The target is a TrmH family RNA methyltransferase from Bacillota.

Target sequence: MEKLKQYKKEFTYTYTLGPFPTFELINSRPELVDRVILSEKFNELDKIISILNENSIPFSFEPRTLDRIGNKKKIYVAGVLKKYDEKIKEGNHLVLDNISDMGNLGTIIRTMVAFGIKDLALIGNSCDIFNPKVIRGSMGALFKIRFEYFKTIEDYIKKFNNNKYAFILDEGSKNVLNTTIVKPYSLIFGNEGSGLGKEYYRNDIEKIIIEQSSEVDSLNLPIAIGIGIYTIKNKE

Starting minibinder sequence: MKRKLTKKEYEQAVETVIKDYIEIFKDLIEYYSGSGAEDNGDTPEDAVENAEFLVKDFKEGLKELKERLE

Here is the predicted structure of the unmutated complex.
Amino acid sequence: MEKLKQYKKEFTYTYTLGPFPTFELINSRPELVDRVILSEKFNELDKIISILNENSIPFSFEPRTLDRIGNKKKIYVAGVLKKYDEKIKEGNHLVLDNISDMGNLGTIIRTMVAFGIKDLALIGNSCDIFNPKVIRGSMGALFKIRFEYFKTIEDYIKKFNNNKYAFILDEGSKNVLNTTIVKPYSLIFGNEGSGLGKEYYRNDIEKIIIEQSSEVDSLNLPIAIGIGIYTIKNKE
Amino acid sequence: MKRKLTKKEYEQAVETVIKDYIEIFKDLIEYYSGSGAEDNGDTPEDAVENAEFLVKDFKEGLKELKERLE
């Protein structure tokens, strides 16, 4: 095996950095784990070795490898996994167009899992979901969802015939509280700064908003998604 | 328990630590000079922070070896 290096997007593999995302990887998707890298200083060695043996997952003690891949932090454990192809299934979807902030993406993944939405569509130039920063920000929830990249919203719509609801701050948008949400649904959110483009102003996509005071411009994207999902789940 | 090192063993271990960190710093240079850092959203400030972290860890490694010297 070649020397492990700090993560780059072109790698065929990625890392869980630190104990929590690594335990989540092993617990959720042990079949994805190529191996685990340990330091003898890891304070949960007995626990993790027991779990690794139960799942027949190789491990090795390589403290300097951990320094090399740790991304400015001292870590005592890392999981190594090959990147995998995944497709979303029929059902309710979260759709994100051009999400660029890796911390936001991680938080959003954690949020959608907490509310039982397991299918994530990523449109356009969305950031790299396999980046260790996303995995860490999701607290390992990435391993509990299905996700799929689409070049355009048109490519998504060709594949899925869901009832589509786009969160757009627009004069014609209907308050989410007053909108009948029909399953299977797609909840569509845009870029953190620029929002959703003109291609989302379509007759087959309903525009909705979370009503808010005019004293602020807009909600932080993960917060808006959390409120939107919670509101929709509680209208049933 | 970590055993004590003879002077010869200490010198060899120090050489190994130095060689290991030279390679780690070479990998860091490659990361920040290529597209990897940009793709990950890392800034020049992140490069400084990463280098400072690695220097600190290198110093700790040498200190641990010195404490094992007979």

All structures and binding outcomes here are computed predictions, not measurements.

## Variant 1

Would E23D/D57L disrupt the starting design's binding? No, predicted binding improves.

The binder's Glu23 forms a salt bridge with target Lys3, while the shorter Asp23 also pairs with target Arg68. Binder Asp57 pairs with target Lys74 but lies near the target's negative Asp67. Leu57 rests against both, plausibly trading a salt bridge for relief from repulsion. This variant becomes the reference, the design on which further mutations are made and judged.

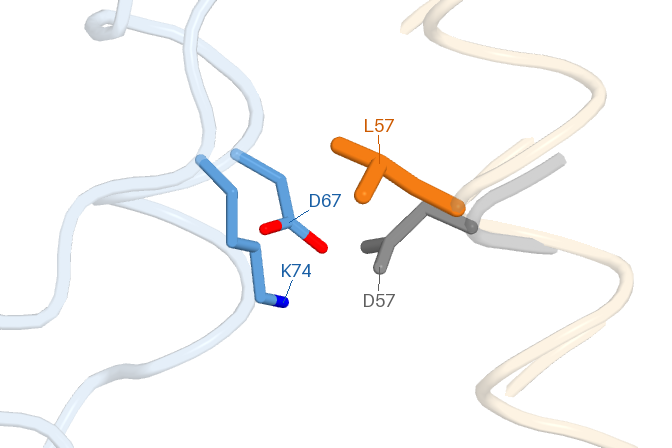
D57L beside target Asp67 and Lys74, with the old side chain gray, the new one orange and target residues blue. The close-ups each come from a single predicted structure, whose polar contacts are dashed; a bond that most other predictions lack is treated as absent in the text.

## Variant 2

Does V17Q/D27E/Y31L make the binder stick better? No, predicted binding is worse.

The binder's Gln17 gains contact with target Arg64, and its Leu31 with target Lys8. However, lengthening binder Asp27 to glutamate loses the salt bridge to target Lys3, and binder Asp23 lets go of target Arg68. The lost charge pairs may outweigh the added packing. The reference stays.

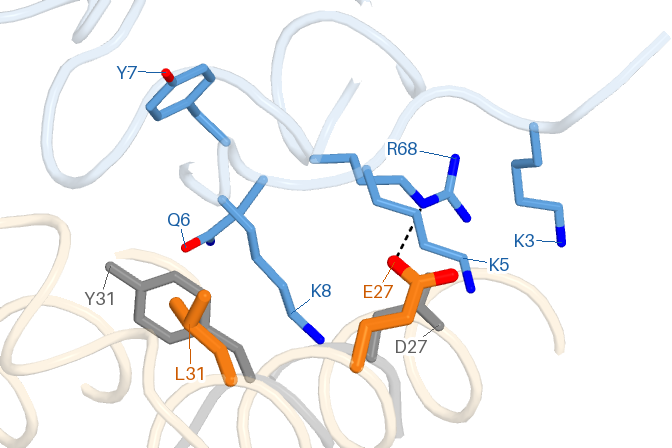
D27E and Y31L among target Lys3, Lys5, Gln6, Lys8 and Arg68.

## Variant 3

How does D39E/D42S rate as a modification? Very harmful to binding, the prediction suggests.

In the reference, binder Asp39 hydrogen-bonds to the backbone of target Lys9 and, through its own backbone, to target Asn131. Binder Asp42 pairs with target Lys133. Serine lacks the charge for that pairing, a possible cause, but the variant cannot be placed reliably on the target. Neither mutation is kept.

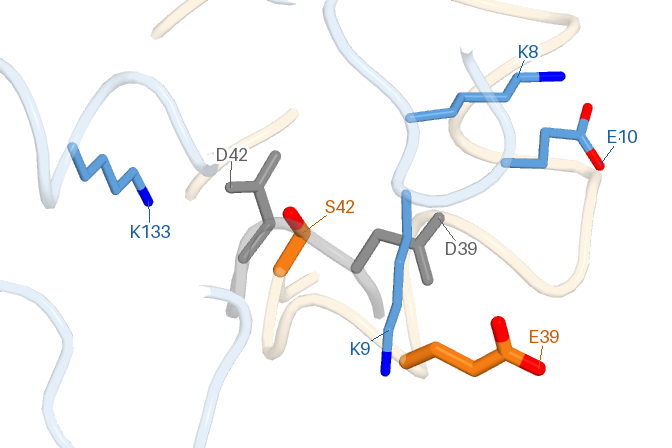
D39E/D42S overlaid on the reference's pose, near target Lys8, Lys9, Glu10 and Lys133.

## Variant 4

Is Y31Q/D39T/L57E bad news for binding? Yes, modelled binding suffers.

Binder Gln31 still touches target Gln6, but Thr39 loses the aspartate's hydrogen bonds to target Lys9 and Asn131. Binder Glu57 pairs with target Lys74 while returning a negative charge to the vicinity of target Asp67. That repulsion may contribute, as may the lost salt bridge between binder Glu30 and target Lys5. The reference is unchanged.

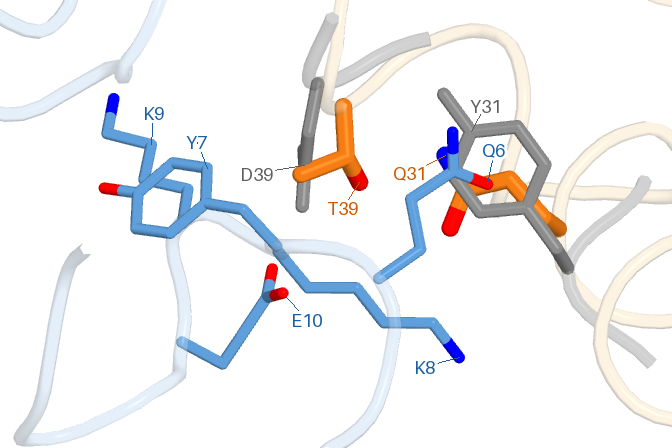
D39T and Y31Q alongside the target stretch from Gln6 to Glu10.

## Variant 5

Can V17L be made without losing binding? Yes, binding is expected to hold about steady.

Binder Val17 only grazes target Arg64, whereas the larger leucine settles against it. Meanwhile, binder Asp20 loses its salt bridge to that arginine, so gain and loss may cancel. With no clear advantage, this variant does not replace the reference.

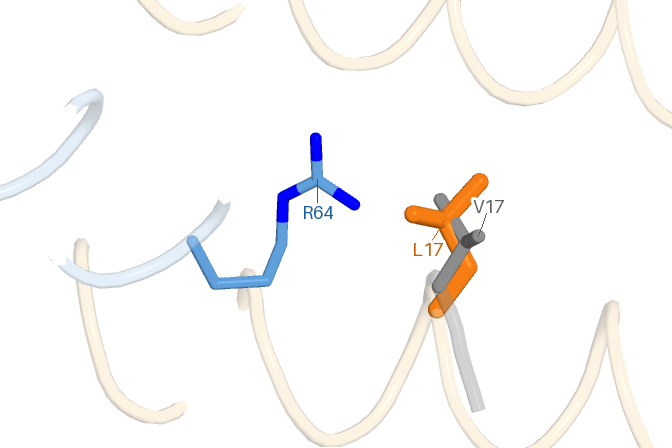
V17L next to target Arg64.

## Variant 6

Is D23Q/L57F expected to keep, gain or lose binding? It is predicted to lose a great deal.

Neutral glutamine cannot reproduce the salt bridges from binder Asp23 to target Lys3 and Arg68, and phenylalanine may be too bulky where binder Leu57 meets target Asp67 and Lys74. Both explanations are tentative, since no dependable arrangement of the complex emerges. The reference stands.

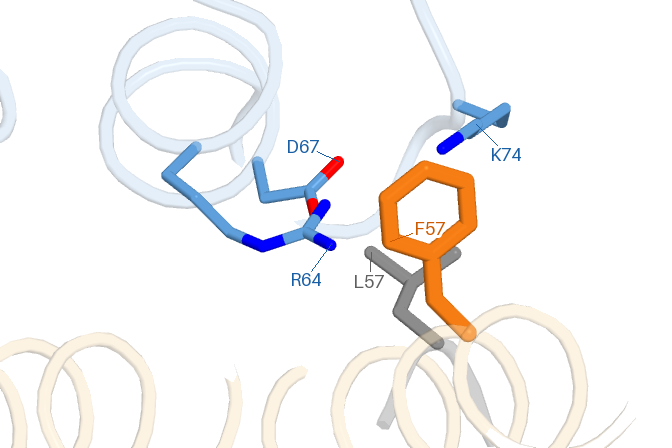
L57F overlaid on the reference's pose, near target Arg64, Asp67 and Lys74.

## Variant 7

Would D39W/E64Q disrupt binding? Yes, predicted binding is severely disrupted.

Tryptophan may crowd the target loop around Lys9, where the binder's small Asp39 bonds to the backbone. Gln64 lacks the charge that pairs binder Glu64 with target Lys41. The variant's placement is too uncertain to show what either does, and both are dropped.

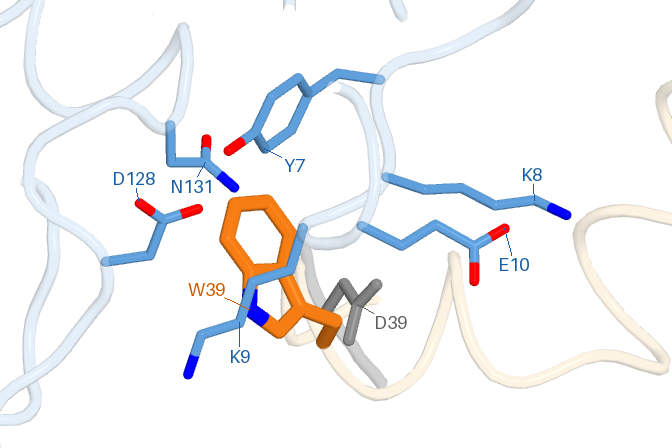
D39W overlaid on the reference's pose, near target Tyr7 to Glu10, Asp128 and Asn131.

## Variant 8

Does D20A help the binder hold on to the target? No, predicted binding is far worse.

Binder Asp20 lies against target Arg64 and forms a salt bridge with it. Alanine removes the charge and much of the side chain, and the model no longer finds a convincing binding position. This lone mutation points to Asp20 as important, and the reference retains it.

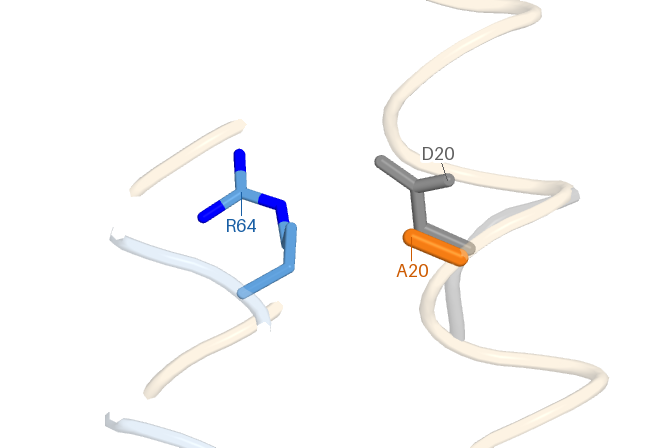
D20A overlaid on the reference's pose, beside target Arg64.

## Variant 9

How should V17L/K19E/K59F be rated? Beneficial to binding, according to the prediction.

Binder Leu17 again meets target Arg64, and Asp20 again loses its salt bridge. Binder Asp39 also gives up its contact with target Lys9, while binder Tyr31 gains one with target Lys8. Since V17L alone is about neutral, the benefit seems to require K19E, K59F or both, yet neither position touches the target consistently. Removing lysines might suit this positively charged site, but the contacts do not settle it. This variant becomes the reference.

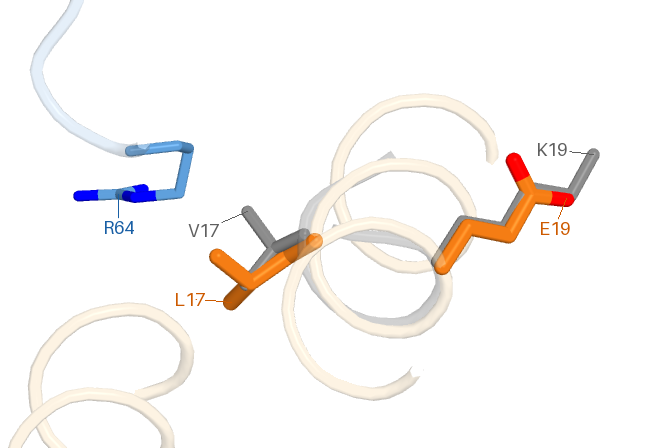
V17L and K19E, with target Arg64.

## Variant 10

Does D46Q spell trouble for binding? Yes, computed binding falls sharply.

Binder Asp46 forms a salt bridge with target Lys72, which neutral Gln46 hardly contacts. The binder shifts, and its Glu49 loses its own bridge to that lysine. These acids, about a helical turn apart, appear to anchor the third helix together. Asp46 stays.

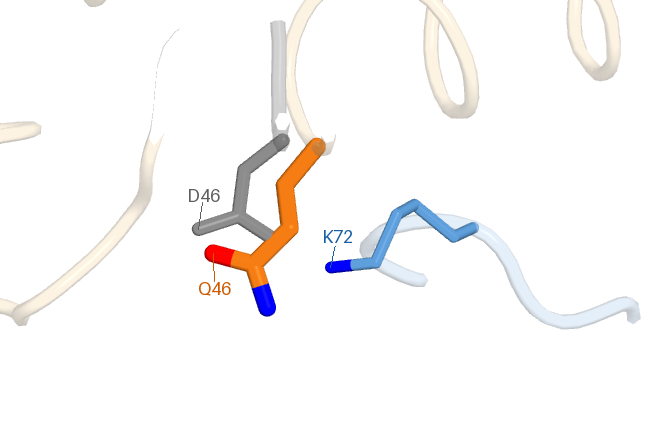
D46Q beside target Lys72.

## Variant 11

Can D20E/N40D/K66R be introduced without sacrificing binding? No, binding is predicted to drop.

Binder Glu20 still lies against target Arg64, and position 66 makes no lasting contact either way. The clearest change is at binder Asn40, which hydrogen-bonds with target Tyr7, Asn131 and Lys133; aspartate keeps only the Asn131 bond. It lacks asparagine's amide hydrogen donor, which may explain the lost link to the Tyr7 backbone. None of these mutations is kept.

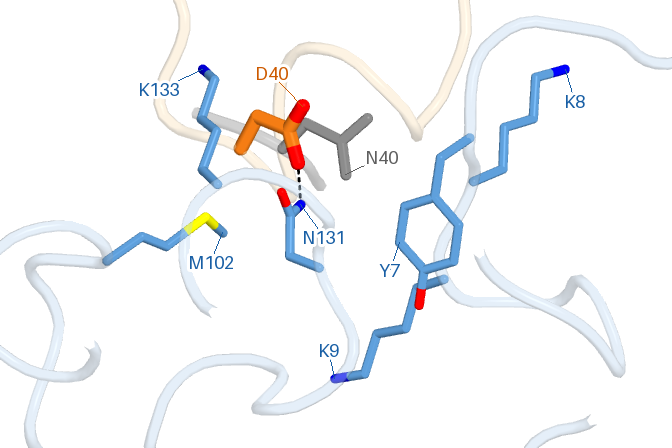
N40D among target Tyr7, Lys8, Lys9, Met102, Asn131 and Lys133.

## Variant 12

Should N40L/L57A/E64D keep, gain or lose binding? The prediction is a loss.

Binder Leu40 touches target Tyr7 and Lys8 but makes none of asparagine's hydrogen bonds. Binder Ala57 scarcely reaches target Asp67 and Lys74, while Asp64 preserves the salt bridge to target Lys41. Positions 40 and 57 are therefore the likelier causes, and contacts gained elsewhere do not compensate. The reference remains.

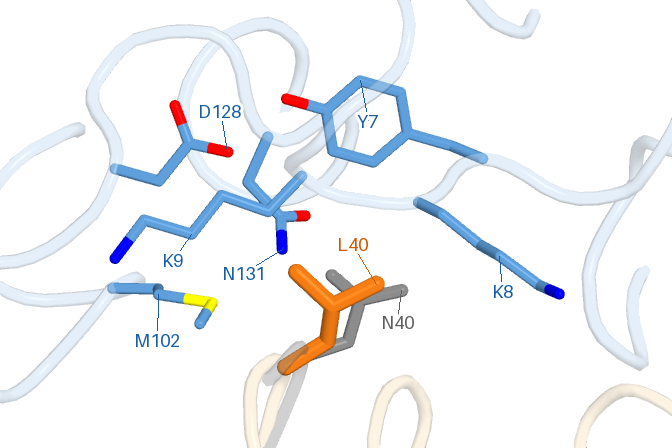
N40L among target Tyr7, Lys8, Lys9, Met102, Asp128 and Asn131.

## Variant 13

Would D23E interfere with binding? Yes, modelled binding weakens.

Returning binder position 23 to glutamate keeps the salt bridge with target Lys3 but loses the one with target Arg68. The charge is identical, so aspartate's shorter reach probably places it better between them. This also suggests that E23D contributes to the gain in variant 1. Asp23 is retained.

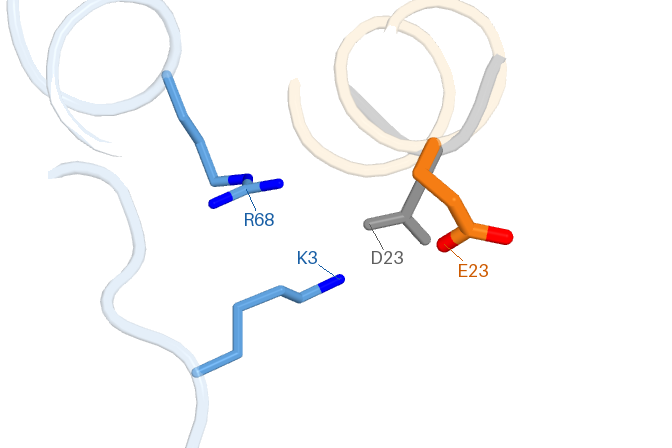
D23E with target Lys3 and Arg68.

## Variant 14

Does Y31I/F53Q give the binder a better grip? No, predicted binding is much worse.

Binder Tyr31 lies against target Gln6 and Lys8, and binder Phe53 spans target Lys72, Lys73 and Lys74. Their replacements keep only Gln6 and Lys72, respectively. Broad aromatic rings probably cover the lysines' hydrocarbon portions better, though the loss cannot be assigned to either mutation alone. Both rings stay.

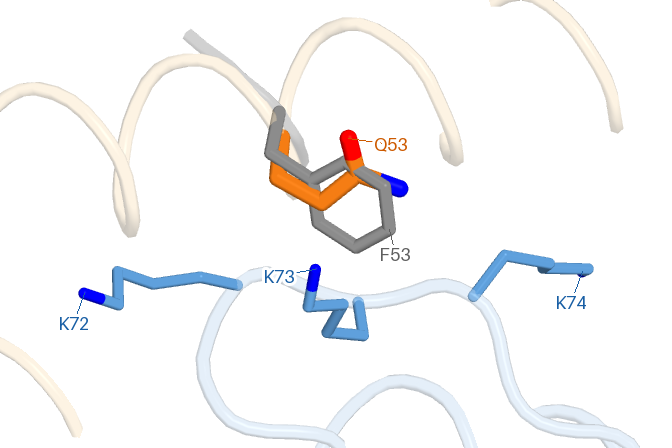
F53Q beside target Lys72, Lys73 and Lys74.

## Variant 15

What rating does L28H earn? Beneficial, as predicted binding rises.

Neither leucine nor histidine at binder position 28 stays in contact with the target. Elsewhere, binder Ile24 gains packing with target Arg64, and binder Asp46 and Glu49 with target Lys72. Histidine may subtly adjust how the helices sit, but no direct contact explains the gain. This variant becomes the reference.

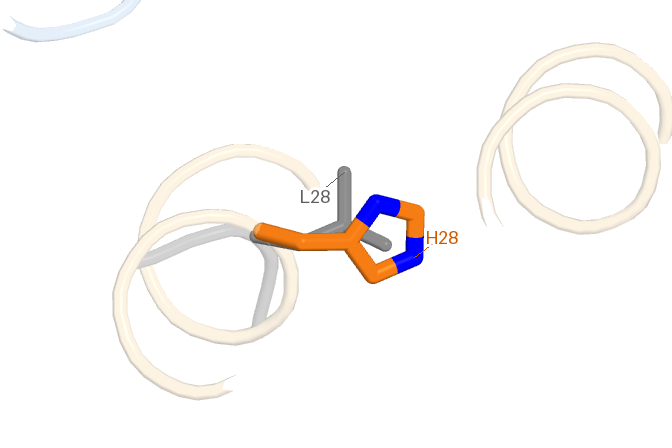
L28H, with no target residue near enough to be drawn.

## Variant 16

Is D20A bad news for binding in this reference? Yes, predicted binding suffers greatly.

Here binder Asp20 rests against target Arg64 without a salt bridge, yet alanine again leaves the complex without a trustworthy arrangement. The bridge alone therefore seems insufficient to explain this residue's importance; its packing or its contribution to overall charge may matter too. The mutation is not kept.

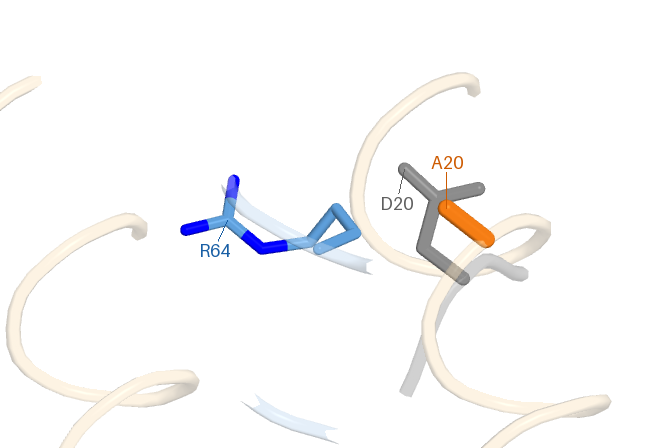
D20A overlaid on the current reference's pose, next to target Arg64.

## The resulting design

The best design overall is variant 15, which carries V17L/K19E/E23D/L28H/D57L/K59F. It is predicted to bind far better than the start, and its interface is modelled with confidence.

Final sequence: MKRKLTKKEYEQAVETLIEDYIDIFKDHIEYYSGSGAEDNGDTPEDAVENAEFLVKLFFEGLKELKERLE

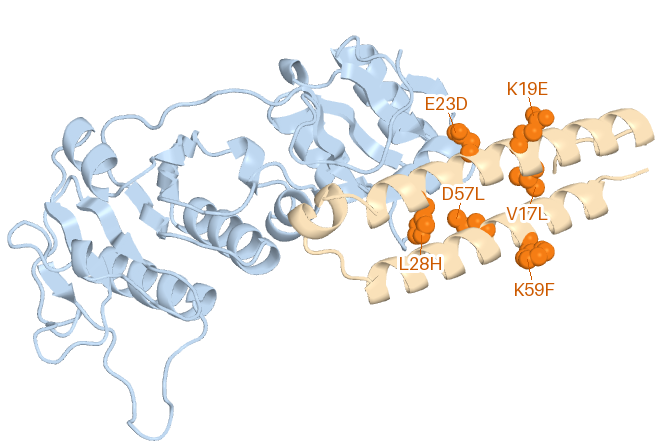
The whole final complex, with the target pale blue, the binder pale orange and side chains that differ from the start as orange spheres.

## What this target wants

The predictions favor well-placed acids facing this lysine- and arginine-rich site. Single mutations give the firmest support to binder Asp20 against target Arg64, binder Asp23 between target Lys3 and Arg68, and binder Asp46 at target Lys72. The binder's Asp27, Glu30, Asp42, Glu49 and Glu64 add further salt bridges. Length matters as well as charge, since glutamate serves less well at position 23.

Evidence from combined mutations is less certain. It favors the binder's aromatic Tyr31 and Phe53 against the target's lysine-bearing loops, a hydrogen-bonding asparagine at 40 and aspartate at 39. At binder position 57, beside target Asp67, it favors the uncharged, medium-sized leucine over acidic, tiny or bulky side chains.

The predictions argue against neutralizing the anchoring acids, removing those aromatic rings or replacing the amide of Asn40. They also reward some changes outside the contact surface, namely the binder's His28 and the Glu19/Phe59 pair introduced with Leu17, for reasons the contacts leave open.